# Minibinder mutants against cellulose synthase

The target is cellulose synthase from Gammaproteobacteria.

Target sequence: MLKMRDGRRPLAGAVRPLWLALGLVCAGHVLAAEPSAAVVQTPPVVAQSAAAPSAAQISAAQIQQWAYSAQDISLPAVERADALRQLAAYPNQNSLVAVARSLRDENALVREAAVIAADPYQFAHRWRLLSPLLTDSSAEVRRVATLNLARDYGAMDEGQLRAMRQPLAEVSDYLAKQPDPALKQLQADLYRWTRQWAKAQAGYEQLLANQPDNPQLWLGLSDNLRAQQRDTEALAVLDKGLTALPENASLHYAKALTQVRLGDKTAAAATMEQAAELAGTNSYFWYLNGVLQEPLDLDKATGSFELAYRISGAPEQLYAVCDIYLRHAHPKSDACMSELGKIAPPEVLAELNGKRSGQAGNPSVLAGQ

Starting binder sequence: NKTAKWLLKALMERNQFEYDEDDDLDDEEIIEKTPEFGDIGKTLLEILARVIYGDPEIVISKLP

Here is the predicted structure of the unmutated complex.
């Protein structure tokens, strides 16, 4: 288990549907309200960067204020719960502390929001924090905790599966009684997460009859097929979804992943490029495009890694830029390594230098001629 | 793997998480202990797998 502290010193219409209140798949409540865990493992960058204040515009001070508000028992419970729902989009140590404390709040609305706010953390952490809430006195809290953990059903050991058995039955019975299409979508997702493939498929297909322009249904159906290694059928479903939604980046992304499994690397690279262009500020899509383009089009690959680094500023993406530069003797290899050396220790630089293409391709060697 | 340890350390420090530099983690333990923080966590995990296993397509083929 990782230690989590700062060294330094050293995140219909008018009624709030239970599916949205459950928030298990979409934190920040575009994120928590969508049953899009399979899809939103890759968030739709266009929606986040175009419709709401960009993540770059939400300050660290604002995130910290939400963490304080969540824990301020002098505030009304609804305000504490609202702060927690905001934190779901901004996972960090302070957000996690606020979430962990709020899971023990006396008010069930706050505990429910804290479960939603736990969404972006790893399963091992979510199990430790949320499993006591599987027997919470509030039915709403039990439902959100159960649905949050159910996304990782396939990673559970026997003790965890035993603990989930009754809570899953309770949530399944609840959802079976709900006519709301959004709750029917969540029911299908629950069937998929719990490996009830035929029931999940029937649920998605029934919903698609009336909602062919809902990308989450196409993604859920294809993910259900992909989980069974039925990749040719998944590809056909994704192509059908792209006929209805040709500019949906997540559908292109899922198609590219499916094409990789089918061994169609040229098609996968073209499809991944389309996904990255459609979701333009998603650094993860640009990183994946870089990976898939490298054996096919080196200029596209390097450009994609460079763009991913420009978007994120992350050390690991600078590492990826230097790595591809060195393996192909790029003219910027030494400049990249100089920048990386400001933040990486000598052994990382030595490892990368061991990847340089032959002396004939090394820009330093060529420059010295 | 020292590069994998450095990547994990950089992520933990960037997010204000404590990281014990003295832990003698093997490469599989580094992957298992790496936190997921949206797209940053996914990218880090894929770069870690490339550093450890040398073949990024193995990681991509296993995505859900």
């Amino acid at each position: 288990m990782l230690k989590m502290r700062d060294g330094r010193r050293p995140l219909a219409g008018a009624v709030r549907p239970l599916w949205l209140a459950l928030g298990l798949v979409c934190a920040g409540h575009v994120l928590a309200a969508e049953p899009s865990a399979a899809v939103v493992q890759t968030p739709p960058v266009v929606a986040q960067s175009a419709a709401a204040p960009s993540a770059a515009q939400i300050s660290a001070a604002q995130i910290q204020q939400w963490a304080y508000s969540a824990q301020d028992i002098s505030l009304p419970a609804v305000e504490r719960a609202d702060a927690l729902r905001q934190l779901a989009a901004y996972p960090n140590q302070n957000s996690l502390v606020a979430v962990a404390r709020s899971l023990r709040d006396e008010n069930a609305l706050v505990r429910e929001a804290a479960v939603i706010a736990a969404d972006p953390y790893q399963f091992a952490h979510r199990w430790r924090l949320l499993s006591p809430l599987l027997t919470d006195s509030s039915a709403e809290v039990r439902r959100v905790a159960t649905l949050n953990l159910a996304r990782d059903y396939g990673a559970m050991d026997e003790g965890q599966l035993r603990a989930m058995r009754q809570p899953l039955a309770e949530v399944s019975d609840y959802l079976a009684k709900q006519p709301d299409p959004a709750l029917k979508q969540l029911q299908a997702d629950l069937y998929r997460w719990t490996r009830q493939w035929a029931k999940a498929q029937a649920g998605y297909e029934q919903l698609l009859a009336n909602q062919p322009d809902n990308p989450q249904l196409w993604l859920g159906l294809s993910d259900n097929l992909r989980a069974q290694q039925r990749d040719t059928e998944a590809l056909a479903v994704l192509d059908k979804g792209l006929t209805a939604l040709p500019e949906n980046a997540s559908l292109h992304y899922a198609k590219a992943l499916t094409q990789v499994r089918l061994g169609d690397k040229t098609a996968a690279a073209a499809t991944m490029e389309q996904a990255a262009e459609l979701a333009g500020t998603n650094s993860y899509f640009w990183y994946l495009n870089g990976v898939l383009q490298e054996p096919l089009d080196l200029d596209k690959a390097t450009g994609s890694f460079e763009l991913a680094y420009r978007i994120s500023g992350a050390p690991e993406q600078l590492y990826a830029v230097c790595d591809i530069y060195l393996r192909h003797a790029h003219p910027k290899s030494d400049a990249c390594m100089s920048e990386l050396g400001k933040i990486a220790p000598p052994e990382v630089l030595a490892e990368l230098n061991g990847k340089r293409s032959g002396q004939a391709g090394n820009p330093s060697v060529l420059a010295g001629q | 793997n020292k590069t994998a340890k450095w990547l994990l350390k950089a992520l933990m420090e960037r997010n204000q998480f404590e990281y014990d530099e003295d832990d003698d983690l093997d490469d599989e333990e580094i992957i298992e202990k790496t936190p997921e923080f949206g797209d940053i966590g996914k990218t880090l995990l894929e770069i870690l797998a490339r550093v450890i296993y040398g073949d990024p397509e193995i990681v991509i083929s296993k995505l859900p």

All complexes here are computed models, so every binding outcome is a prediction rather than a measurement.

## Charged positions in and around the interface

Binder loop residue D20 makes no lasting contact with the target. Is D20N worth synthesizing for tighter binding?

Result: Probably not; predicted binding looks unchanged. N20 also stays free of the target, which may explain why the charge matters little. The starting sequence remains the working design.

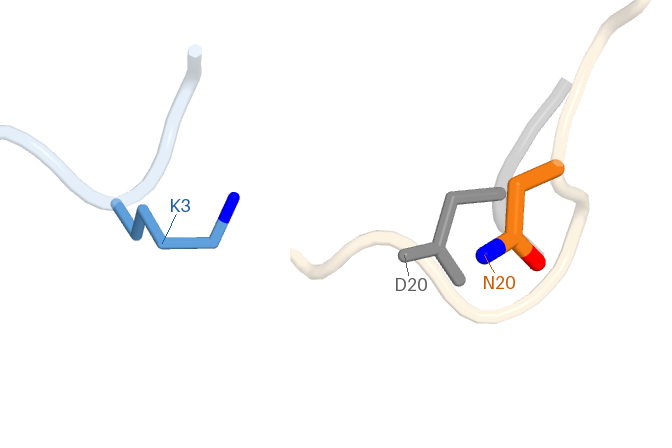
D20N is shown with target K3, with the old side chain in gray, the new one in orange and the target residue in blue. Throughout, dashed lines are the polar contacts of just the one model drawn; the text follows the consensus of the predictions, so the two can differ.

R14, in binder helix 1, forms a salt bridge with target E316. If R14M were adopted, would it be worth keeping?

Result: Not especially; modeled binding barely changes, so R14 stays. M14 rests against target A314, and binder L7 gains contact with target Y319. The salt bridge seems dispensable.

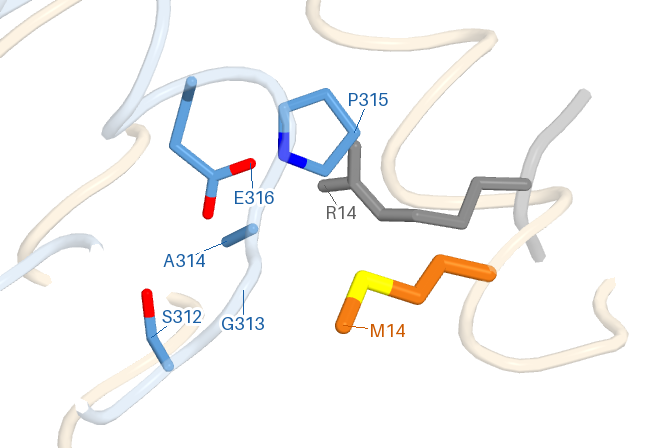
R14M is shown with target S312, G313, A314, P315 and E316.

K42, in binder helix 3, touches target Q41 and Y284 and hydrogen bonds to the Q41 backbone. Is the K42N mutant a better binder than the working design?

Result: No, they are predicted to be on par, and K42 is retained. N42 still touches target Y284 but loses Q41, suggesting that the Q41 contact adds little.

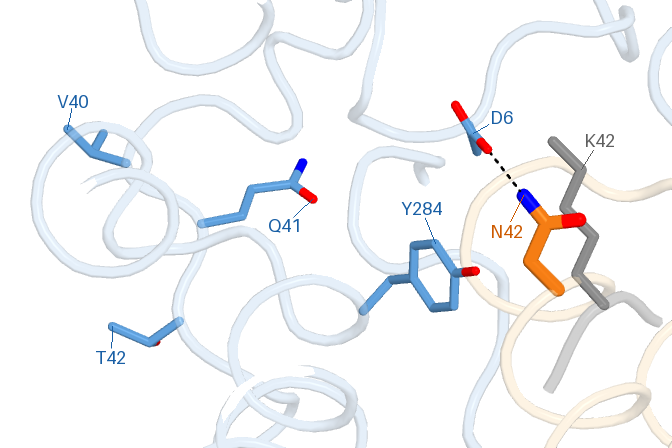
K42N is shown with target residues including Q41 and Y284.

E57, in binder helix 4, lies against target K265 and forms a salt bridge with it. Is E57D worth making?

Result: Probably not; computed binding is about the same, so E57 stays. The shorter D57 loses the packing but keeps the salt bridge, which may be all this position needs.

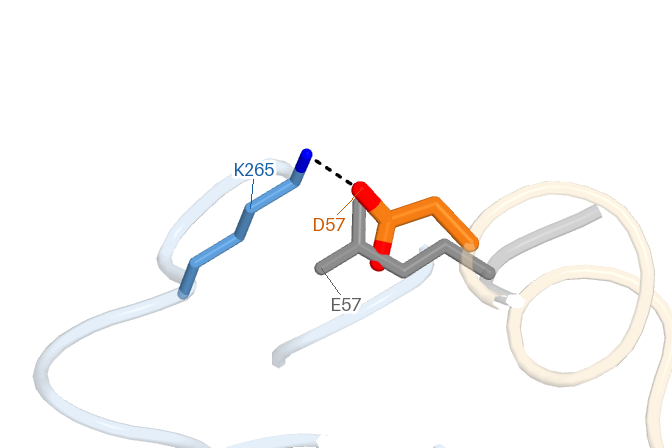
E57D is shown with target K265.

D39, in binder helix 3, sits against target Y284. Would D39S be a mutation to keep?

Result: Not especially; predicted binding hardly moves, and the working design is unchanged. S39 only grazes target Y284, so close contact with that ring from here appears unimportant.

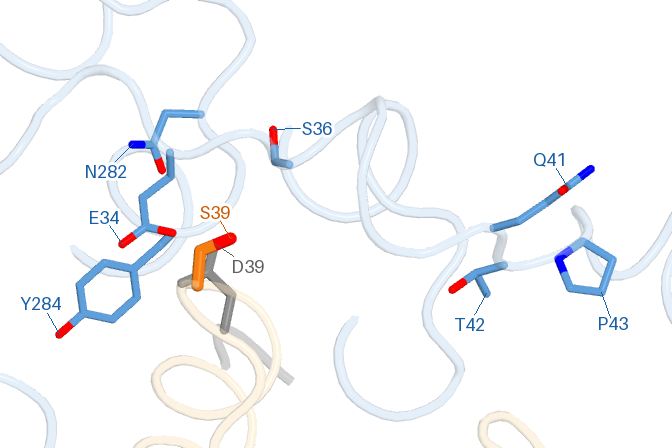
D39S is shown with target residues including Q41, N282 and Y284.

## Helix 1, the adjoining loop and helix 3

Binder loop residue Q16 brushes target R5 and Q93. Does the Q16G mutant bind better than the working design?

Result: Yes, it is predicted to be the better binder, and Q16G is carried forward. G16 only skims target Q93, but the binder shifts: its R14 gains contact with target P315, while its E46 loses target Y284. Glycine permits backbone angles that other residues disfavor, so it may let the loop settle more comfortably.

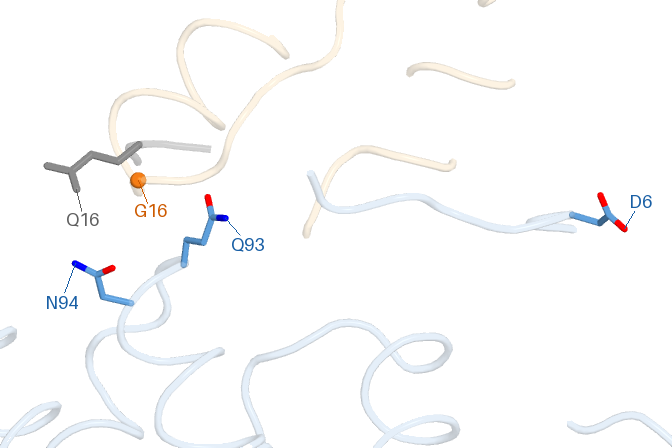
Q16G is shown with target D6, Q93 and N94.

W6, in binder helix 1, nestles among target P315, Y319, I343, A344, P345 and V348, and hydrogen bonds to the I343 backbone. Is W6D worth synthesizing?

Result: No, it is predicted to bind far worse, so W6 stays. The mutant cannot be placed reliably on the target, leaving its contacts unknown. A small, charged aspartate probably cannot cover this largely nonpolar patch, and stripping water from its carboxylate would be costly.

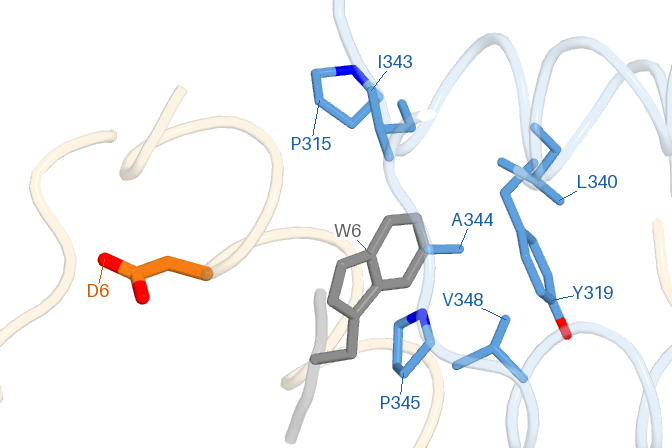
W6D, overlaid on the working design's pose, is shown with target residues including Y319, I343, P345 and V348.

A49, in binder helix 3, has no consistent target partner. If A49V were adopted, would it earn its place?

Result: Not especially; modeled binding is much the same, and A49 remains. V49 finds no partner either, so its extra nonpolar bulk presumably adds little to the interface.

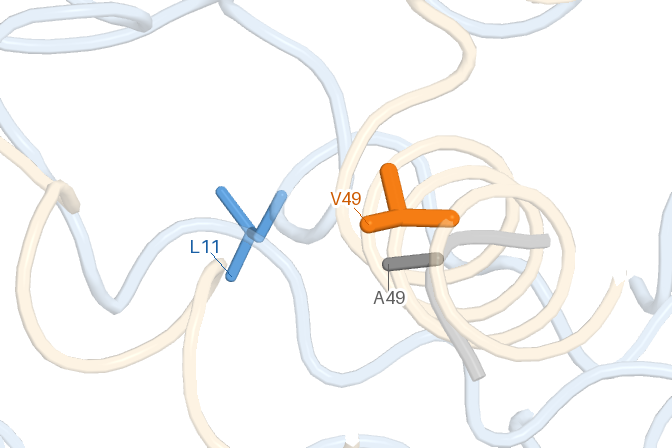
A49V is shown with target L11.

Binder L11, in helix 1, makes no sustained contact with the target. Does L11F give a better binder than the working design?

Result: Yes, predicted binding improves, and L11F joins Q16G in the working design. F11 lightly touches target E316, and in the shifted pose binder F17 gains contact with target P91. The larger ring may help by changing how the binder sits, since its own faint contact hardly explains the gain.

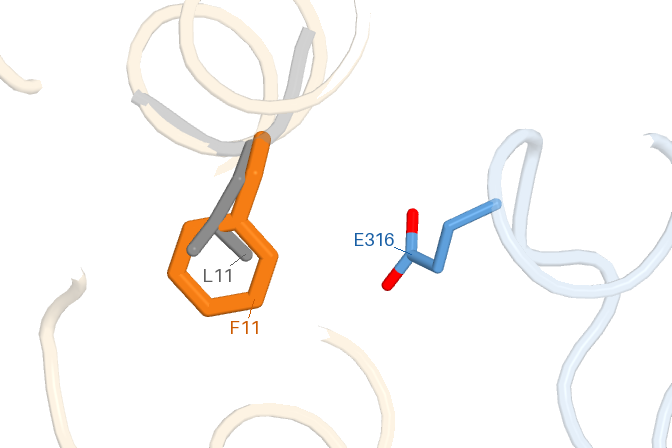
L11F is shown with target E316.

## Helix 2 and the end of helix 3

P35, in binder helix 2, just grazes target Q122. Is P35I worth making if the goal is tighter binding?

Result: Yes, likely so; it is predicted to bind far better, and P35I enters the working design. The pose changes and I35 lies against target W19 and G23. Binder W6 and A10 gain contact with target L340 and P315, respectively, while binder R14 trades its salt bridge for a hydrogen bond to the target S312 backbone. Isoleucine offers a branched nonpolar side chain and restores the backbone NH that proline lacks; either could contribute.

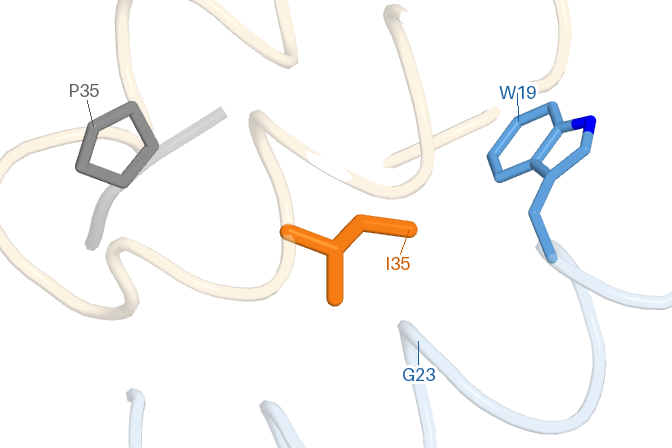
P35I is shown with target W19 and G23, with the previous binder overlaid on the new pose.

Y53, in binder helix 3, leans on target W19 and hydrogen bonds to it. Would Y53F be worth keeping?

Result: Not especially; computed binding barely changes, so Y53 stays. Without the hydroxyl, F53 meets target L18 and L22 instead. These nonpolar contacts may offset what is lost.

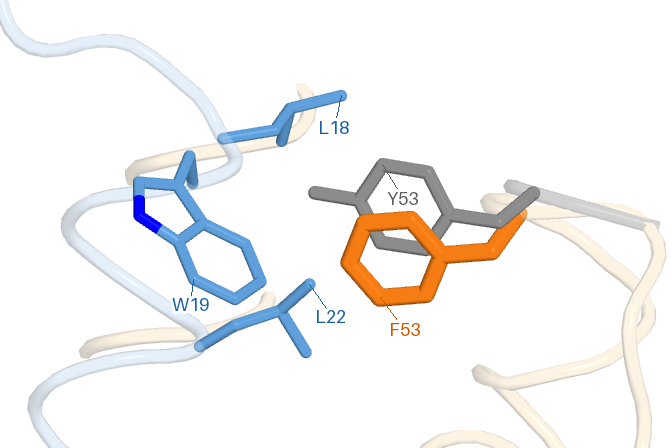
Y53F is shown with target L18, W19 and L22.

## The contact faces of helices 1 and 3

Binder R14 now lies along target G313, A314 and P315 and hydrogen bonds to the target S312 backbone. Is the R14E mutant a better binder than the working design?

Result: No, the predictions put them on par, and R14 is kept. E14 retains only the contact with target P315. Together with R14M, this suggests that the position needs no particular charge.

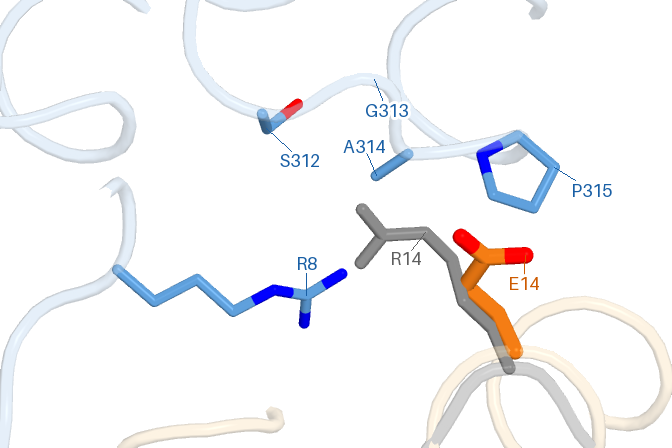
R14E is shown with target R8, S312, G313, A314 and P315.

Binder W6 covers target P315, Y319, L340, I343, A344, P345 and V348, still bonding to the I343 backbone. Is W6Y worth synthesizing?

Result: Probably not; predicted binding looks unchanged, and W6 remains. Y6 also hydrogen bonds to the target I343 backbone and touches target A344, P345 and V348. Unlike aspartate, a smaller aromatic ring apparently covers enough of the patch.

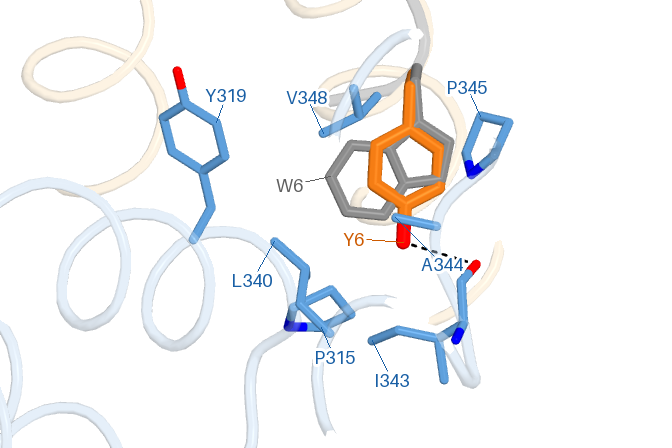
W6Y is shown with target residues including I343, A344, P345 and V348.

In binder helix 3, K42 touches target Y284, while E46 hydrogen bonds to that tyrosine and rests against target Y284, Y287 and L288. If K42M/E46L were adopted, would it be worth keeping?

Result: Yes, modeled binding improves, and both mutations are carried forward. M42 contacts target Y284, and L46 contacts target Y287 and L288, with the hydrogen bond gone. Binder P56 also regains target V291, and the binder S61 backbone bonds to target R261. Nonpolar side chains plausibly suit this surface of tyrosine and leucine better than charged ones, but neither mutation can be credited alone.

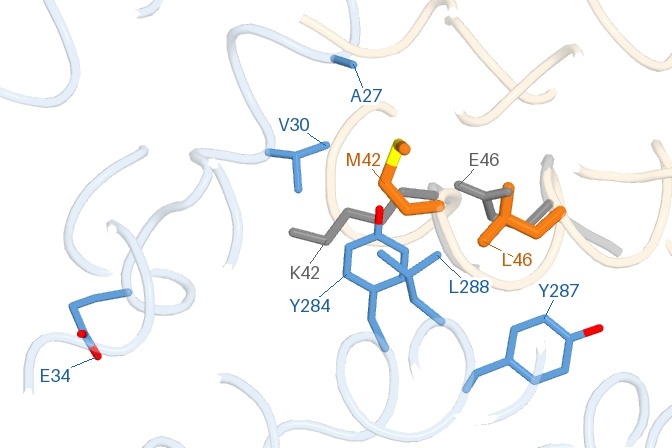
K42M/E46L is shown with target residues including Y284, Y287 and L288.

Binder W6 now touches target Y319, I343, A344, P345 and V348, without its earlier hydrogen bond. Does the W6F mutant outperform the working design?

Result: No, they are expected to bind about equally, so W6 stays. F6 keeps all these contacts except target Y319. Phenylalanine's ring has no hydrogen bond donor, so aromatic packing looks like the main requirement here.

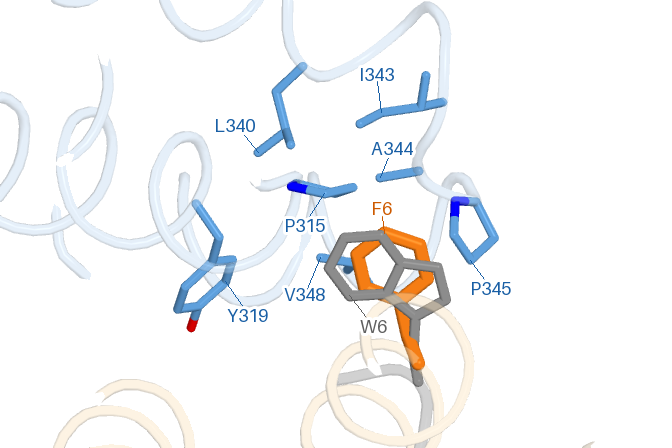
W6F is shown with target residues including Y319, I343, P345 and V348.

V51, in binder helix 3, presses against target Y319. Is V51I worth making for tighter binding?

Result: Probably not; predicted binding is about the same, and V51 is retained. I51 meets the same tyrosine, and its extra carbon seems to bring no net benefit.

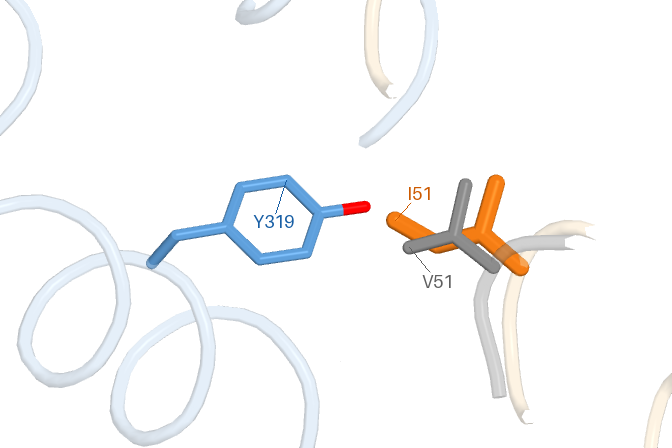
V51I is shown with target Y319.

## The whole interface

The best design overall carries L11F/Q16G/P35I/K42M/E46L. It is predicted to bind far better than the starting binder, and its interface is modeled with confidence.

Final binder sequence: NKTAKWLLKAFMERNGFEYDEDDDLDDEEIIEKTIEFGDIGMTLLLILARVIYGDPEIVISKLP

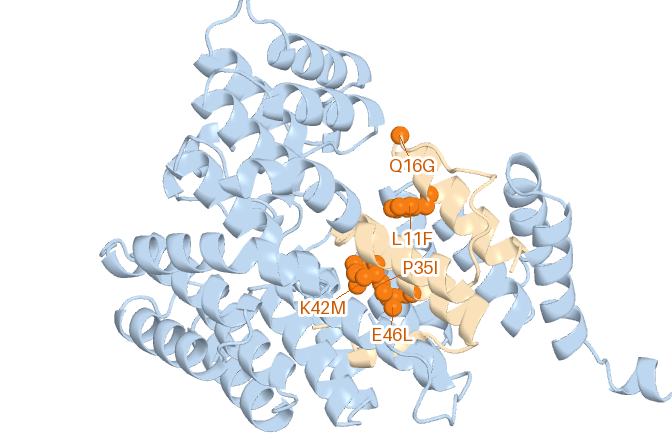
The final complex is shown with the target in pale blue, the binder in pale orange and the side chains that differ from the start as orange spheres.

The predictions favor an aromatic residue at binder position 6, against target I343, A344, P345 and V348. Tryptophan, tyrosine and phenylalanine all serve. In helix 3 they favor the nonpolar pair M42 and L46 against target Y284, Y287 and L288. Beside this pair, binder I47 and V51 cover target Y319, and isoleucine does equally well at position 51.

They also favor isoleucine over proline at binder position 35, glycine at 16 and phenylalanine at 11. These may act partly through the binder's shape and placement, since their contacts vary between models. In the final complex, I35 touches target C26, G16 forms a backbone hydrogen bond with target Q93, and F11 rests on target E316.

Binder R50 and E57 form salt bridges with target E294 and K265, respectively, and the backbone of the binder's tail bonds to target R226 and R261, though no mutant directly tests the loss of these links. Single charge changes at binder positions 14, 20, 39 and 42 make little predicted difference. What the predictions advise against is proline at 35, the charged lysine and glutamate pair at 42 and 46, and aspartate in place of the aromatic ring at 6.